The target is the PRC barrel domain of ribosome maturation factor RimM from Stutzerimonas stutzeri.

Target sequence: DGEYYWYQLQGLKVLNQAGQLLGQVDHLLETGANDVLVVKPCAGSLDDRERLLPYTDHCVLKVDLDSGEMQVDWDADF

Starting antibody Fv, numbered sequentially along each chain: VH: QVQLVQSGAEVKKPGASVKVSCKGSGYTSGFTDYHWVRQAPGQRLEWIGEIIDFNGGTKYNQKFKGRVTLTVDISASTAYMELSSLRSEDTAVYYCARNSITIEGKKPHEIWGQGTLVTVSS VL: DVVMTQSPLSLPVTPGEPASISCRSSQSVVNFFGRNPLNWYLQKPGQSPQLLIYGASKRASGVPDRFSGSGSGTDFTLKISRVEAEDVGVYYCMQKSKDQHTFGQGTKVEIK

Modelled complex:
Amino acid sequence: DGEYYWYQLQGLKVLNQAGQLLGQVDHLLETGANDVLVVKPCAGSLDDRERLLPYTDHCVLKVDLDSGEMQVDWDADF
Amino acid sequence: QVQLVQSGAEVKKPGASVKVSCKGSGYTSGFTDYHWVRQAPGQRLEWIGEIIDFNGGTKYNQKFKGRVTLTVDISASTAYMELSSLRSEDTAVYYCARNSITIEGKKPHEIWGQGTLVTVSS
Amino acid sequence: DVVMTQSPLSLPVTPGEPASISCRSSQSVVNFFGRNPLNWYLQKPGQSPQLLIYGASKRASGVPDRFSGSGSGTDFTLKISRVEAEDVGVYYCMQKSKDQHTFGQGTKVEIK
């Protein structure tokens, strides 16, 4: 039902809906609000920016463990 | 210097709507997560909902779903809460809270507005 | 719904002494990451709430180290190692599930 252990998320390639590769999931940060994905640049990624994405249904749209990908609603420029 | 300033107190009649604003300053980089909480006189805190600024995604306490609308104007650094079909039991202080995290330090930060008293009386 | 129950509801304290507040949830708040999304807030008289503890045990920015949180699952505790006069107010625990955030009743801490 969309629930994953953190180790299953580590290393997943993060793609936005425009098909841009933002990087790979490095780890999660705990906050007083939503957990936050730390997405670091990887080979082939759009740029060398590190990004912080909220781990919510609004942001994380699909996790595909077989392909090693995570689809997100995230503007690369944000 | 992160601050949240809410709009002033409101007096409303039953059946009306109220829109409370919550303006931030000193934003850090990254996304911003706004939460709304209310406190009726002498009562515990009650969560209303959240909105995340990057795409306007919302979650609502089911108690308020259908009567509450959260929006955000990123360019104005302002979040809004609108509550419709007001009843006397909606009399409360309404708070906004903002959570942000910096990319460089990865430090979460939560701040609260001063609160807005909404009084619903006939 | 997850019900959060605090005890005691009123806690008169002497400055310099320790204080302890309990928070229990009607069901486990542990998420799939093995973490406890449980916050503690202080609402000082006439003020907005302020976050003290998140993730059951992590101090928010600027919070003195005399405040500590502990617990997991259903049972959580906030401790103040040495109460100071500025610590008076109402303390709330709050659980943050995916679809629901609920506060406890509050614990009023006051100087006796």
């Amino acid at each position: 039902d969309g629930e994953y252990y953190w180790y299953q998320l580590q290393g997943l390639k993060v793609l936005n809906q425009a098909g841009q590769l933002l990087g790979q999931v490095d780890h999660l940060l705990e906050t007083g609000a939503n957990d936050v994905l730390v997405v670091k640049p990887c080979a082939g990624s759009l740029d060398d920016r590190e990004r912080l994405l909220p781990y919510t249904d609004h942001c994380v749209l699909k996790v595909d463990l077989d392909s090693g990908e995570m689809q997100v609603d995230w503007d690369a420029d944000f | 210097q992160v601050q949240l300033v809410q709009s002033g107190a409101e007096v409303k009649k039953p059946g009306a709507s109220v829109k409370v604003s919550c303006k931030g300053s000193g934003y850090t980089s990254g996304f911003t997560d706004y939460h709304w909480v209310r406190q009726a006189p002498g009562q515990r805190l009650e969560w209303i909902g959240e909105i995340i600024d990057f795409n306007g995604g919302t979650k609502y306490n089911q108690k308020f779903k259908g009567r509450v609308t959260l929006t955000v104007d990123i360019s104005a650094s302002t979040a809004y809460m609108e509550l419709s079909s007001l009843r006397s039991e909606d009399t409360a202080v309404y708070y906004c809270a903002r959570n942000s995290i910096t990319i460089e330090g990865k430090k979460p930060h939560e701040i609260w507005g001063q609160g807005t008293l909404v009084t619903v009386s006939s | 719904d997850v019900v959060m129950t605090q005890s005691p509801l009123s806690l008169p304290v002497t400055p310099g002494e320790p204080a302890s507040i309990s928070c229990r949830s009607s069901q486990s708040v542990v998420n799939f990451f093995g973490r406890n999304p449980l916050n503690w807030y202080l609402q000082k008289p006439g003020q907005s709430p302020q976050l003290l503890i998140y993730g059951a045990s992590k101090r928010a920015s600027g919070v003195p180290d005399r405040f500590s949180g502990s617990g997991s699952g259903t049972d959580f505790t906030l401790k103040i190692s040495r109460v100071e006069a500025e610590d008076v107010g109402v303390y709330y625990c709050m659980q943050k599930s995916k679809d629901q955030h609920t506060f406890g009743q509050g614990t009023k801490v006051e100087i006796k």

All structures and outcomes here are model-based predictions, untested by experiment.

Problem: Would heavy-chain I101W with light-chain Y54T and G55K hurt how this antibody sticks to the target?

Solution: Yes, it is predicted to hurt badly. Beforehand, heavy-chain I101 rests against target L52, and the framework's light-chain Y54 covers target E30, T31 and G32, while light-chain G55 grazes E30. The mutant cannot be placed reliably, so crowding by tryptophan and loss of the tyrosine ring are only possible causes. The starting antibody remains the working design.

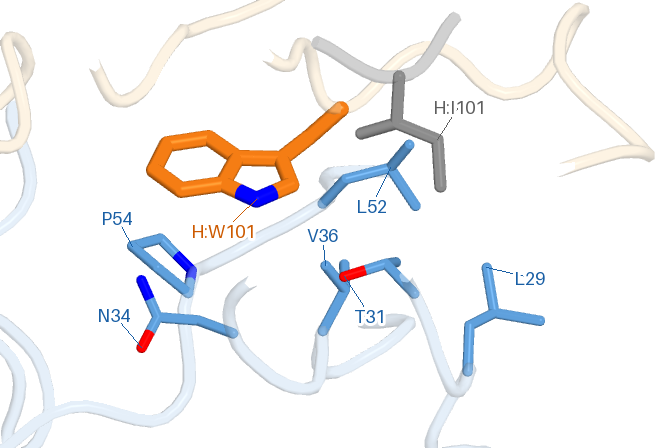
Heavy-chain I101W is overlaid on the earlier pose near target V36 and L52, with the old side chain gray, the new one orange and target residues blue. The close-ups each come from a single predicted structure, whose polar contacts are dashed; the text goes by what most predictions agree on, which may be fewer bonds.

Problem: Evaluate heavy-chain D33Y, F54Y and I103V: better binder, worse binder, or equivalent?

Solution: A worse binder is predicted. Heavy-chain Y33 keeps a hydrogen bond to target N34. Heavy-chain Y54 bonds to the target's D75 backbone but leaves P54, C59 and D73. Heavy-chain V103 and I101 both lose target L52, so reduced hydrophobic packing may outweigh the new bond.

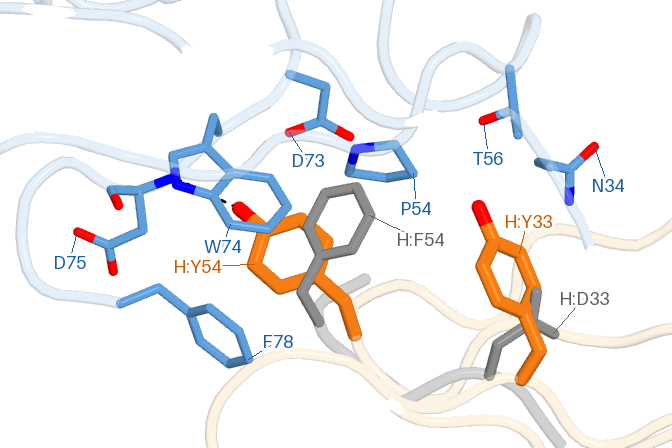
Heavy-chain F54Y and D33Y are shown with target N34, W74, D75 and F78.

Problem: After heavy-chain F54Y and light-chain F33L, how well does the antibody bind?

Solution: Better than before, the prediction says. Heavy-chain Y54 retains aromatic packing with target W74 and F78 and again bonds to the D75 backbone. Light-chain L33 gives up target Y5 and L9, keeps L28 and Y55, and gains D35 and a backbone hydrogen bond with W6. The smaller leucine may let the backbones meet, though neither edit is tested alone. Both enter the working design.

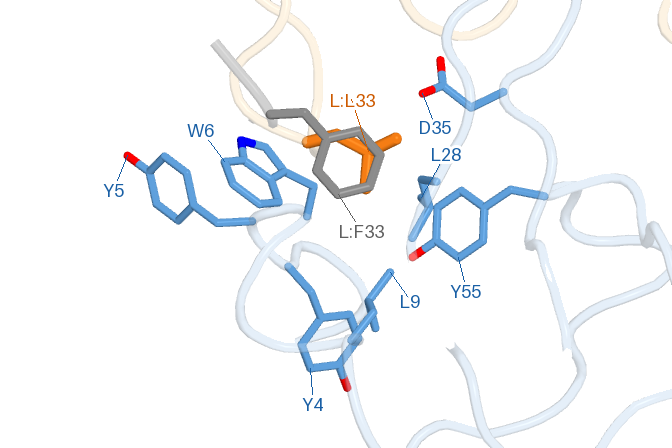
Light-chain F33L is shown with target W6, L28, D35 and Y55.

Problem: Is the mutant with heavy-chain G30F and I52H and light-chain R35Y expected to keep, gain or lose binding?

Solution: It is expected to lose a great deal. In the working design, light-chain R35 forms a salt bridge with target D35 and bonds to the L28 backbone. Heavy-chain I52 lies against target P54 and T56, and heavy-chain G30 skims target F78. No dependable structure emerges, but removing a positive charge beside acidic residues is a plausible cost.

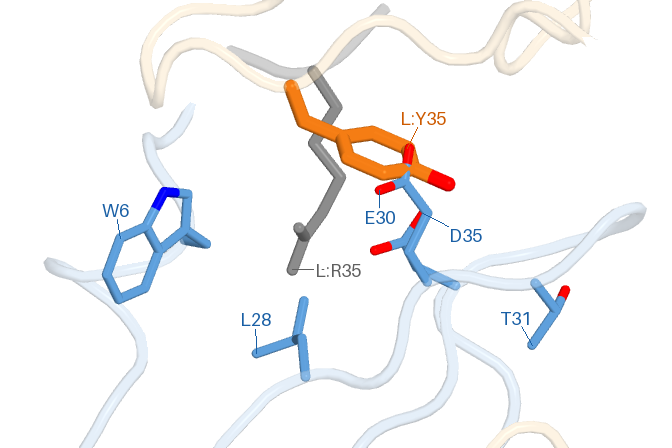
Light-chain R35Y is overlaid on the earlier pose near target L28, E30 and D35.

Problem: Would heavy-chain H35Y, G57Y and P108T hurt binding?

Solution: Yes, they are predicted to hurt. Heavy-chain Y57 adds packing against target T56 and H58, and heavy-chain T108 keeps target T31. However, heavy-chain Y35 loses histidine's contact with target A33, and heavy-chain N55 loses its bond to the target's H58 backbone. The added bulk may unsettle the existing fit.

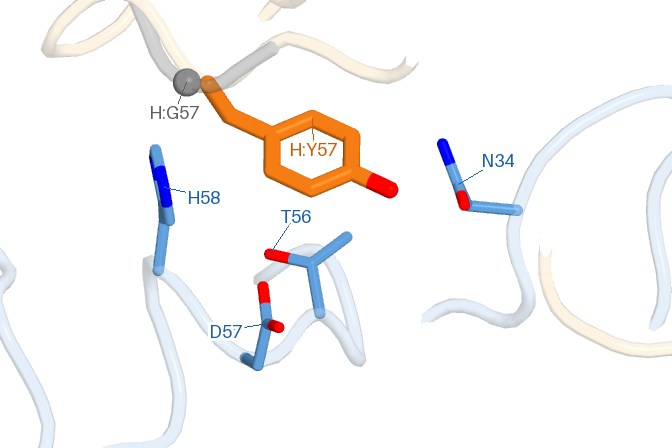
Heavy-chain G57Y is shown with target T56, D57 and H58.

Problem: Evaluate heavy-chain G57V, T102L and E110K: better binder, worse binder, or equivalent?

Solution: A far worse binder is predicted. All three original residues only brush the target, and of their replacements just V57 settles against it, at target H58. The damage may be indirect: heavy-chain H35 leaves target A33, and heavy-chain E50 and N55 lose hydrogen bonds to target N34 and H58, respectively.

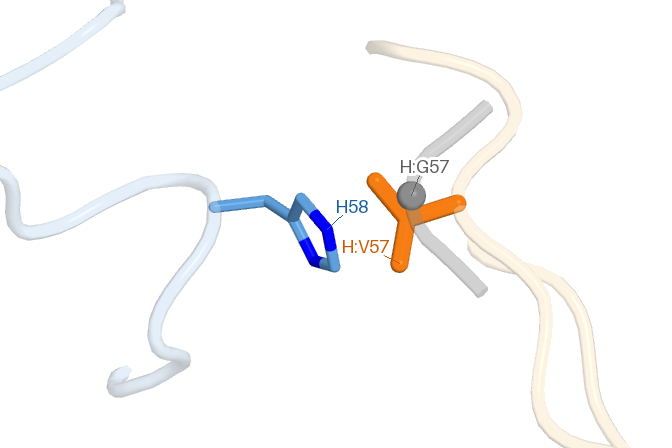
Heavy-chain G57V is shown with target H58.

Problem: After heavy-chain I52Y and N55S and light-chain G55L, how well does the antibody bind?

Solution: Much less well, by prediction. The edits replace the isoleucine lying on target P54 and T56, the asparagine bonded to the target's H58 backbone, and a glycine close to target E30. Crowding and a lost bond are reasonable guesses, but the mutant's placement is too uncertain to tell.

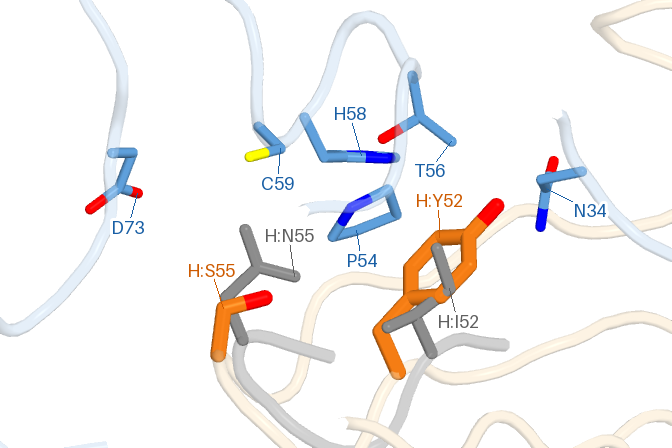
Heavy-chain I52Y and N55S are shown with target P54, T56, H58 and D73.

Problem: Should the mutant with heavy-chain I52N and N55Q and light-chain L33Q be expected to keep, gain or lose binding?

Solution: A large loss is expected. Polar amides replace heavy-chain I52, against target P54, and light-chain L33, against target L28 and Y55, while the hydrogen-bonding heavy-chain N55 is lengthened. Burying amides on nonpolar surfaces is generally costly, although there is no trustworthy structure to confirm that here.

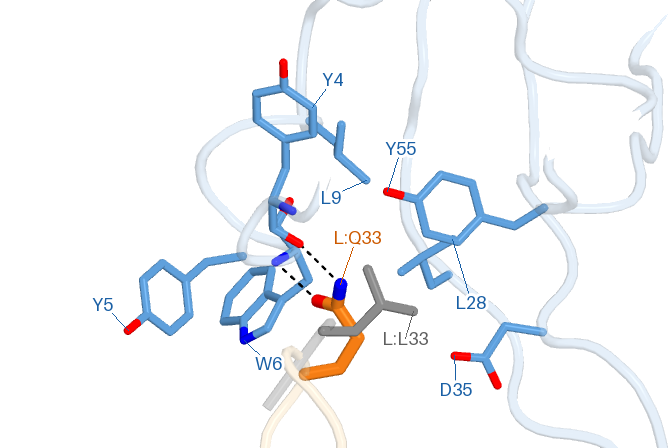
Light-chain L33Q is shown with target W6, L28 and Y55.

Problem: Would heavy-chain D33Y with light-chain F32W and Y54S hurt binding?

Solution: Yes, the predicted harm is severe. Before the edits, heavy-chain D33 bonds to target N34, light-chain F32 touches target E3, and light-chain Y54 spans target E30 to G32. The new contacts are unresolved. As with the earlier threonine, serine may be too small to replace the tyrosine, but the other edits could also be responsible.

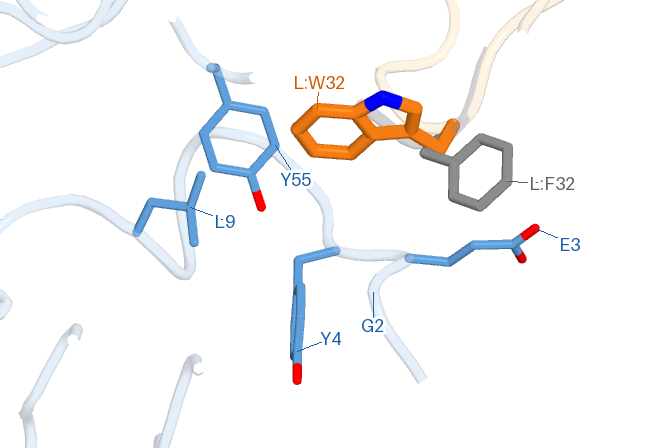
Light-chain F32W is shown with target E3, Y4 and Y55.

Problem: Evaluate heavy-chain F31M and G57R: better binder, worse binder, or equivalent?

Solution: The prediction is a much worse binder. Heavy-chain F31 fills a hydrophobic patch of target V36, L52, L53, P54 and W74, where flexible methionine may be a poor substitute for a ring. Arginine also adds bulk near target H58. Both explanations are tentative, since the mutant finds no convincing position.

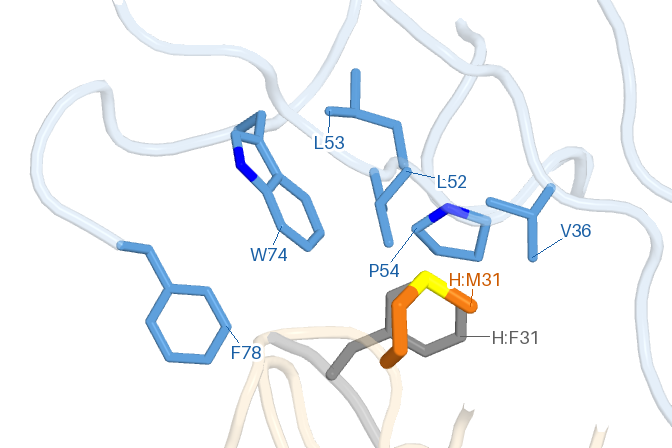
Heavy-chain F31M is shown with target V36, L52, P54 and W74.

Problem: After heavy-chain I103P and light-chain F32I and K96S, how well does the antibody bind?

Solution: It is predicted to bind far less well. Light-chain I32 still touches target E3, but heavy-chain P103 loses target L52, and light-chain S96 retains little of lysine's packing on target G32 and A33. Hydrogen bonds from heavy-chain E50 to target N34 and from light-chain R35 to target L28 also vanish, suggesting a wider loosening.

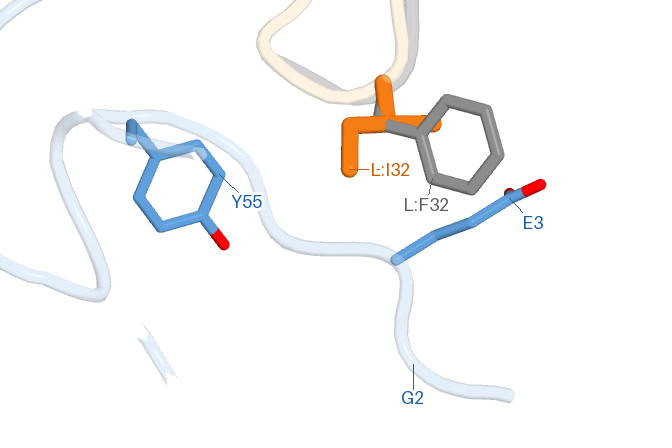
Light-chain F32I is shown with target G2, E3 and Y55.

Problem: Is the mutant with heavy-chain I101V and K106Y and light-chain F32S expected to keep, gain or lose binding?

Solution: It is expected to gain. Heavy-chain Y106 trades a salt bridge with target E50 for a hydrogen bond and extends its packing from target L29 and V38 to H27 and L52. Tyrosine seems suited to these hydrophobic strands with a polar edge. Heavy-chain V101 keeps target L52 and swaps V36 for L29, while light-chain S32 keeps target E3 and adds a backbone bond with Y4. The credit cannot be divided, and all three edits join the working design.

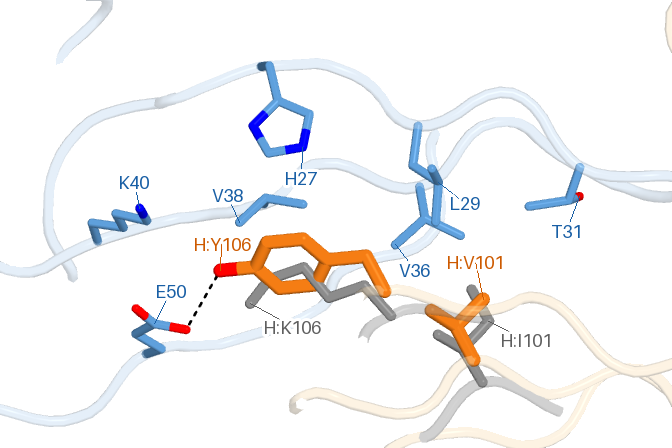
Heavy-chain K106Y and I101V are shown with target H27, L29, V38 and E50.

Problem: Would heavy-chain D33F with light-chain S32F and K96S hurt binding?

Solution: Yes, they are predicted to hurt. Heavy-chain F33 lies against target N34, P54 and T56 but cannot make aspartate's hydrogen bond to N34. Light-chain S96 loses lysine's bond to the target's G32 backbone, and heavy-chain N55 releases target D73. Light-chain F32 shifts its backbone bond from target Y4 to Y5. The new packing apparently fails to repay the lost polar contacts.

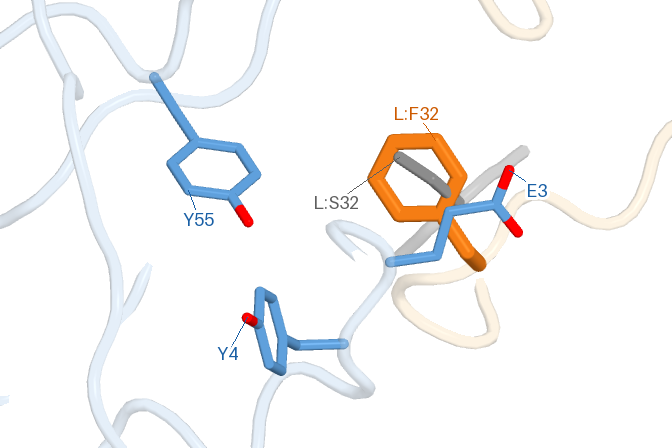
Light-chain S32F is shown with target E3, Y4 and Y55.

Problem: Evaluate heavy-chain T58I and V101L with light-chain L33V: better binder, worse binder, or equivalent?

Solution: It is modelled as a worse binder. Heavy-chain I58 and N55 no longer hydrogen-bond to target H58. Heavy-chain L101 exchanges target L52 for V36, and light-chain V33 keeps its bond with target W6 but loses D35. Heavy-chain Y54 and Y106 also slip from target D73 and H27, respectively, so several small losses may be adding up.

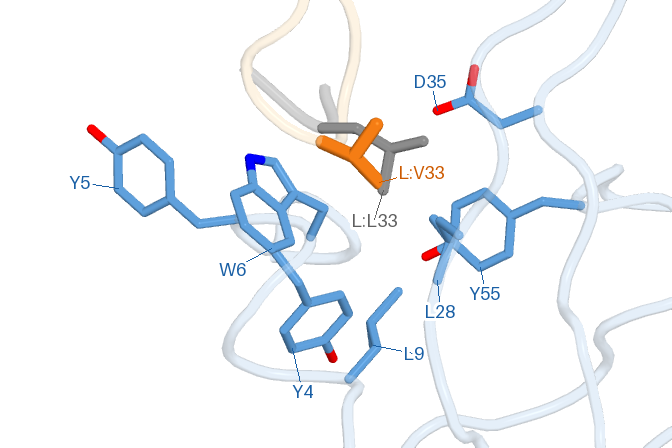
Light-chain L33V is shown with target W6, L28, D35 and Y55.

Problem: After heavy-chain I103F and P108E and light-chain L33I, how well does the antibody bind?

Solution: About as well as before, by prediction. Heavy-chain F103 reaches beyond target L52 to E50 and R51, and heavy-chain E108 adds a bond to the target's G32 backbone. Light-chain I33 trades target L28 for Y4. Meanwhile, heavy-chain N55 loses its bonds to target H58 and D73. Gains and losses seem to cancel, and the working design is unchanged.

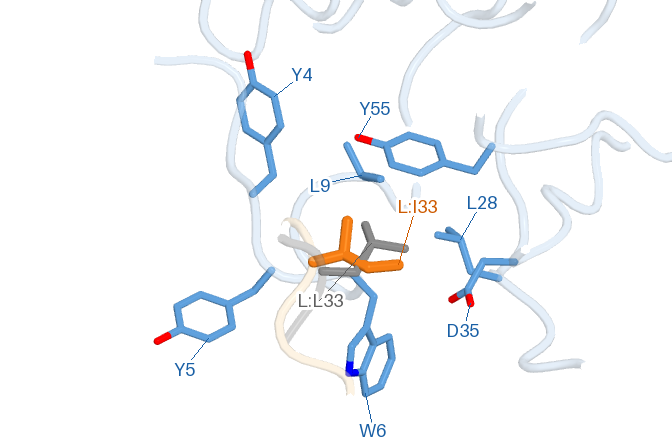
Light-chain L33I is shown with target Y4, W6, L28 and Y55.

Problem: Should the mutant with heavy-chain N99F and light-chain S32F and Q100P be expected to keep, gain or lose binding?

Solution: A loss is expected. Heavy-chain F99 touches target A33 just as asparagine does, and light-chain position 100 has no stable contact either way. Light-chain F32 keeps target E3 but loses the backbone bond with Y4. That may contribute, though the contacts explain little else.

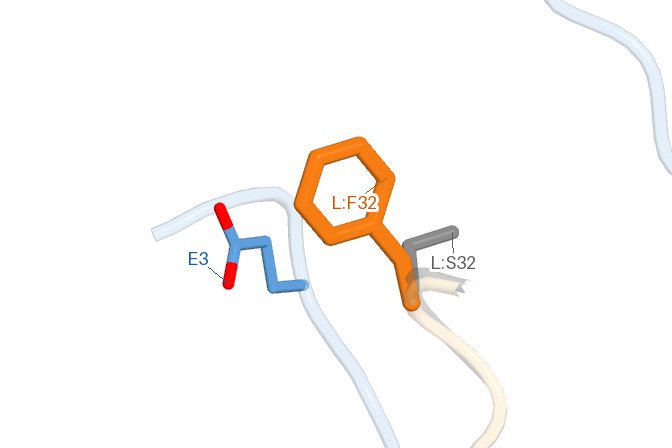
Light-chain S32F is shown with target E3.

The best design overall carries heavy-chain F54Y, I101V and K106Y with light-chain F32S and F33L. It is predicted to bind far better than the starting antibody, with moderate confidence in the modelled interface.

Final sequence: VH: QVQLVQSGAEVKKPGASVKVSCKGSGYTSGFTDYHWVRQAPGQRLEWIGEIIDYNGGTKYNQKFKGRVTLTVDISASTAYMELSSLRSEDTAVYYCARNSVTIEGYKPHEIWGQGTLVTVSS VL: DVVMTQSPLSLPVTPGEPASISCRSSQSVVNSLGRNPLNWYLQKPGQSPQLLIYGASKRASGVPDRFSGSGSGTDFTLKISRVEAEDVGVYYCMQKSKDQHTFGQGTKVEIK

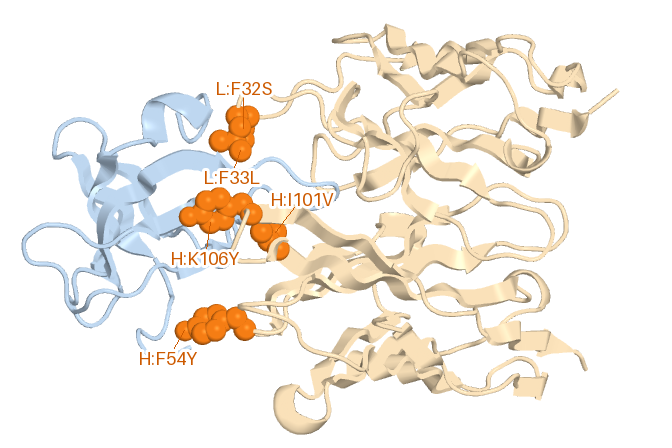
The final complex shows the target in pale blue and the antibody in pale orange, with side chains that differ from the start as orange spheres.

Because every mutant combines edits, preferences at single positions are inferences. The predictions favor hydrophobic cover around target L52, P54 and W74, supplied on the heavy chain by an aromatic F31 and nonpolar residues at 52, 101 and 103. They favor tyrosines at heavy-chain 54 and 106, which pack while hydrogen-bonding to target D75 and E50. On the light chain, they favor a small S32 and an aliphatic L33, whose backbones pair with target Y4 and W6, and an aromatic Y54 over target E30 to G32.

Among polar contacts, the predictions favor keeping light-chain R35 and K58 beside the acidic patch of target E30 and D35, light-chain K96 at target G32, heavy-chain D33 at target N34, and heavy-chain N55 and T58 at target H58. They disfavor combinations that enlarge heavy-chain G57 or light-chain G55, put polar groups at heavy-chain 52 or light-chain 33, or give up established hydrogen bonds for bulk alone.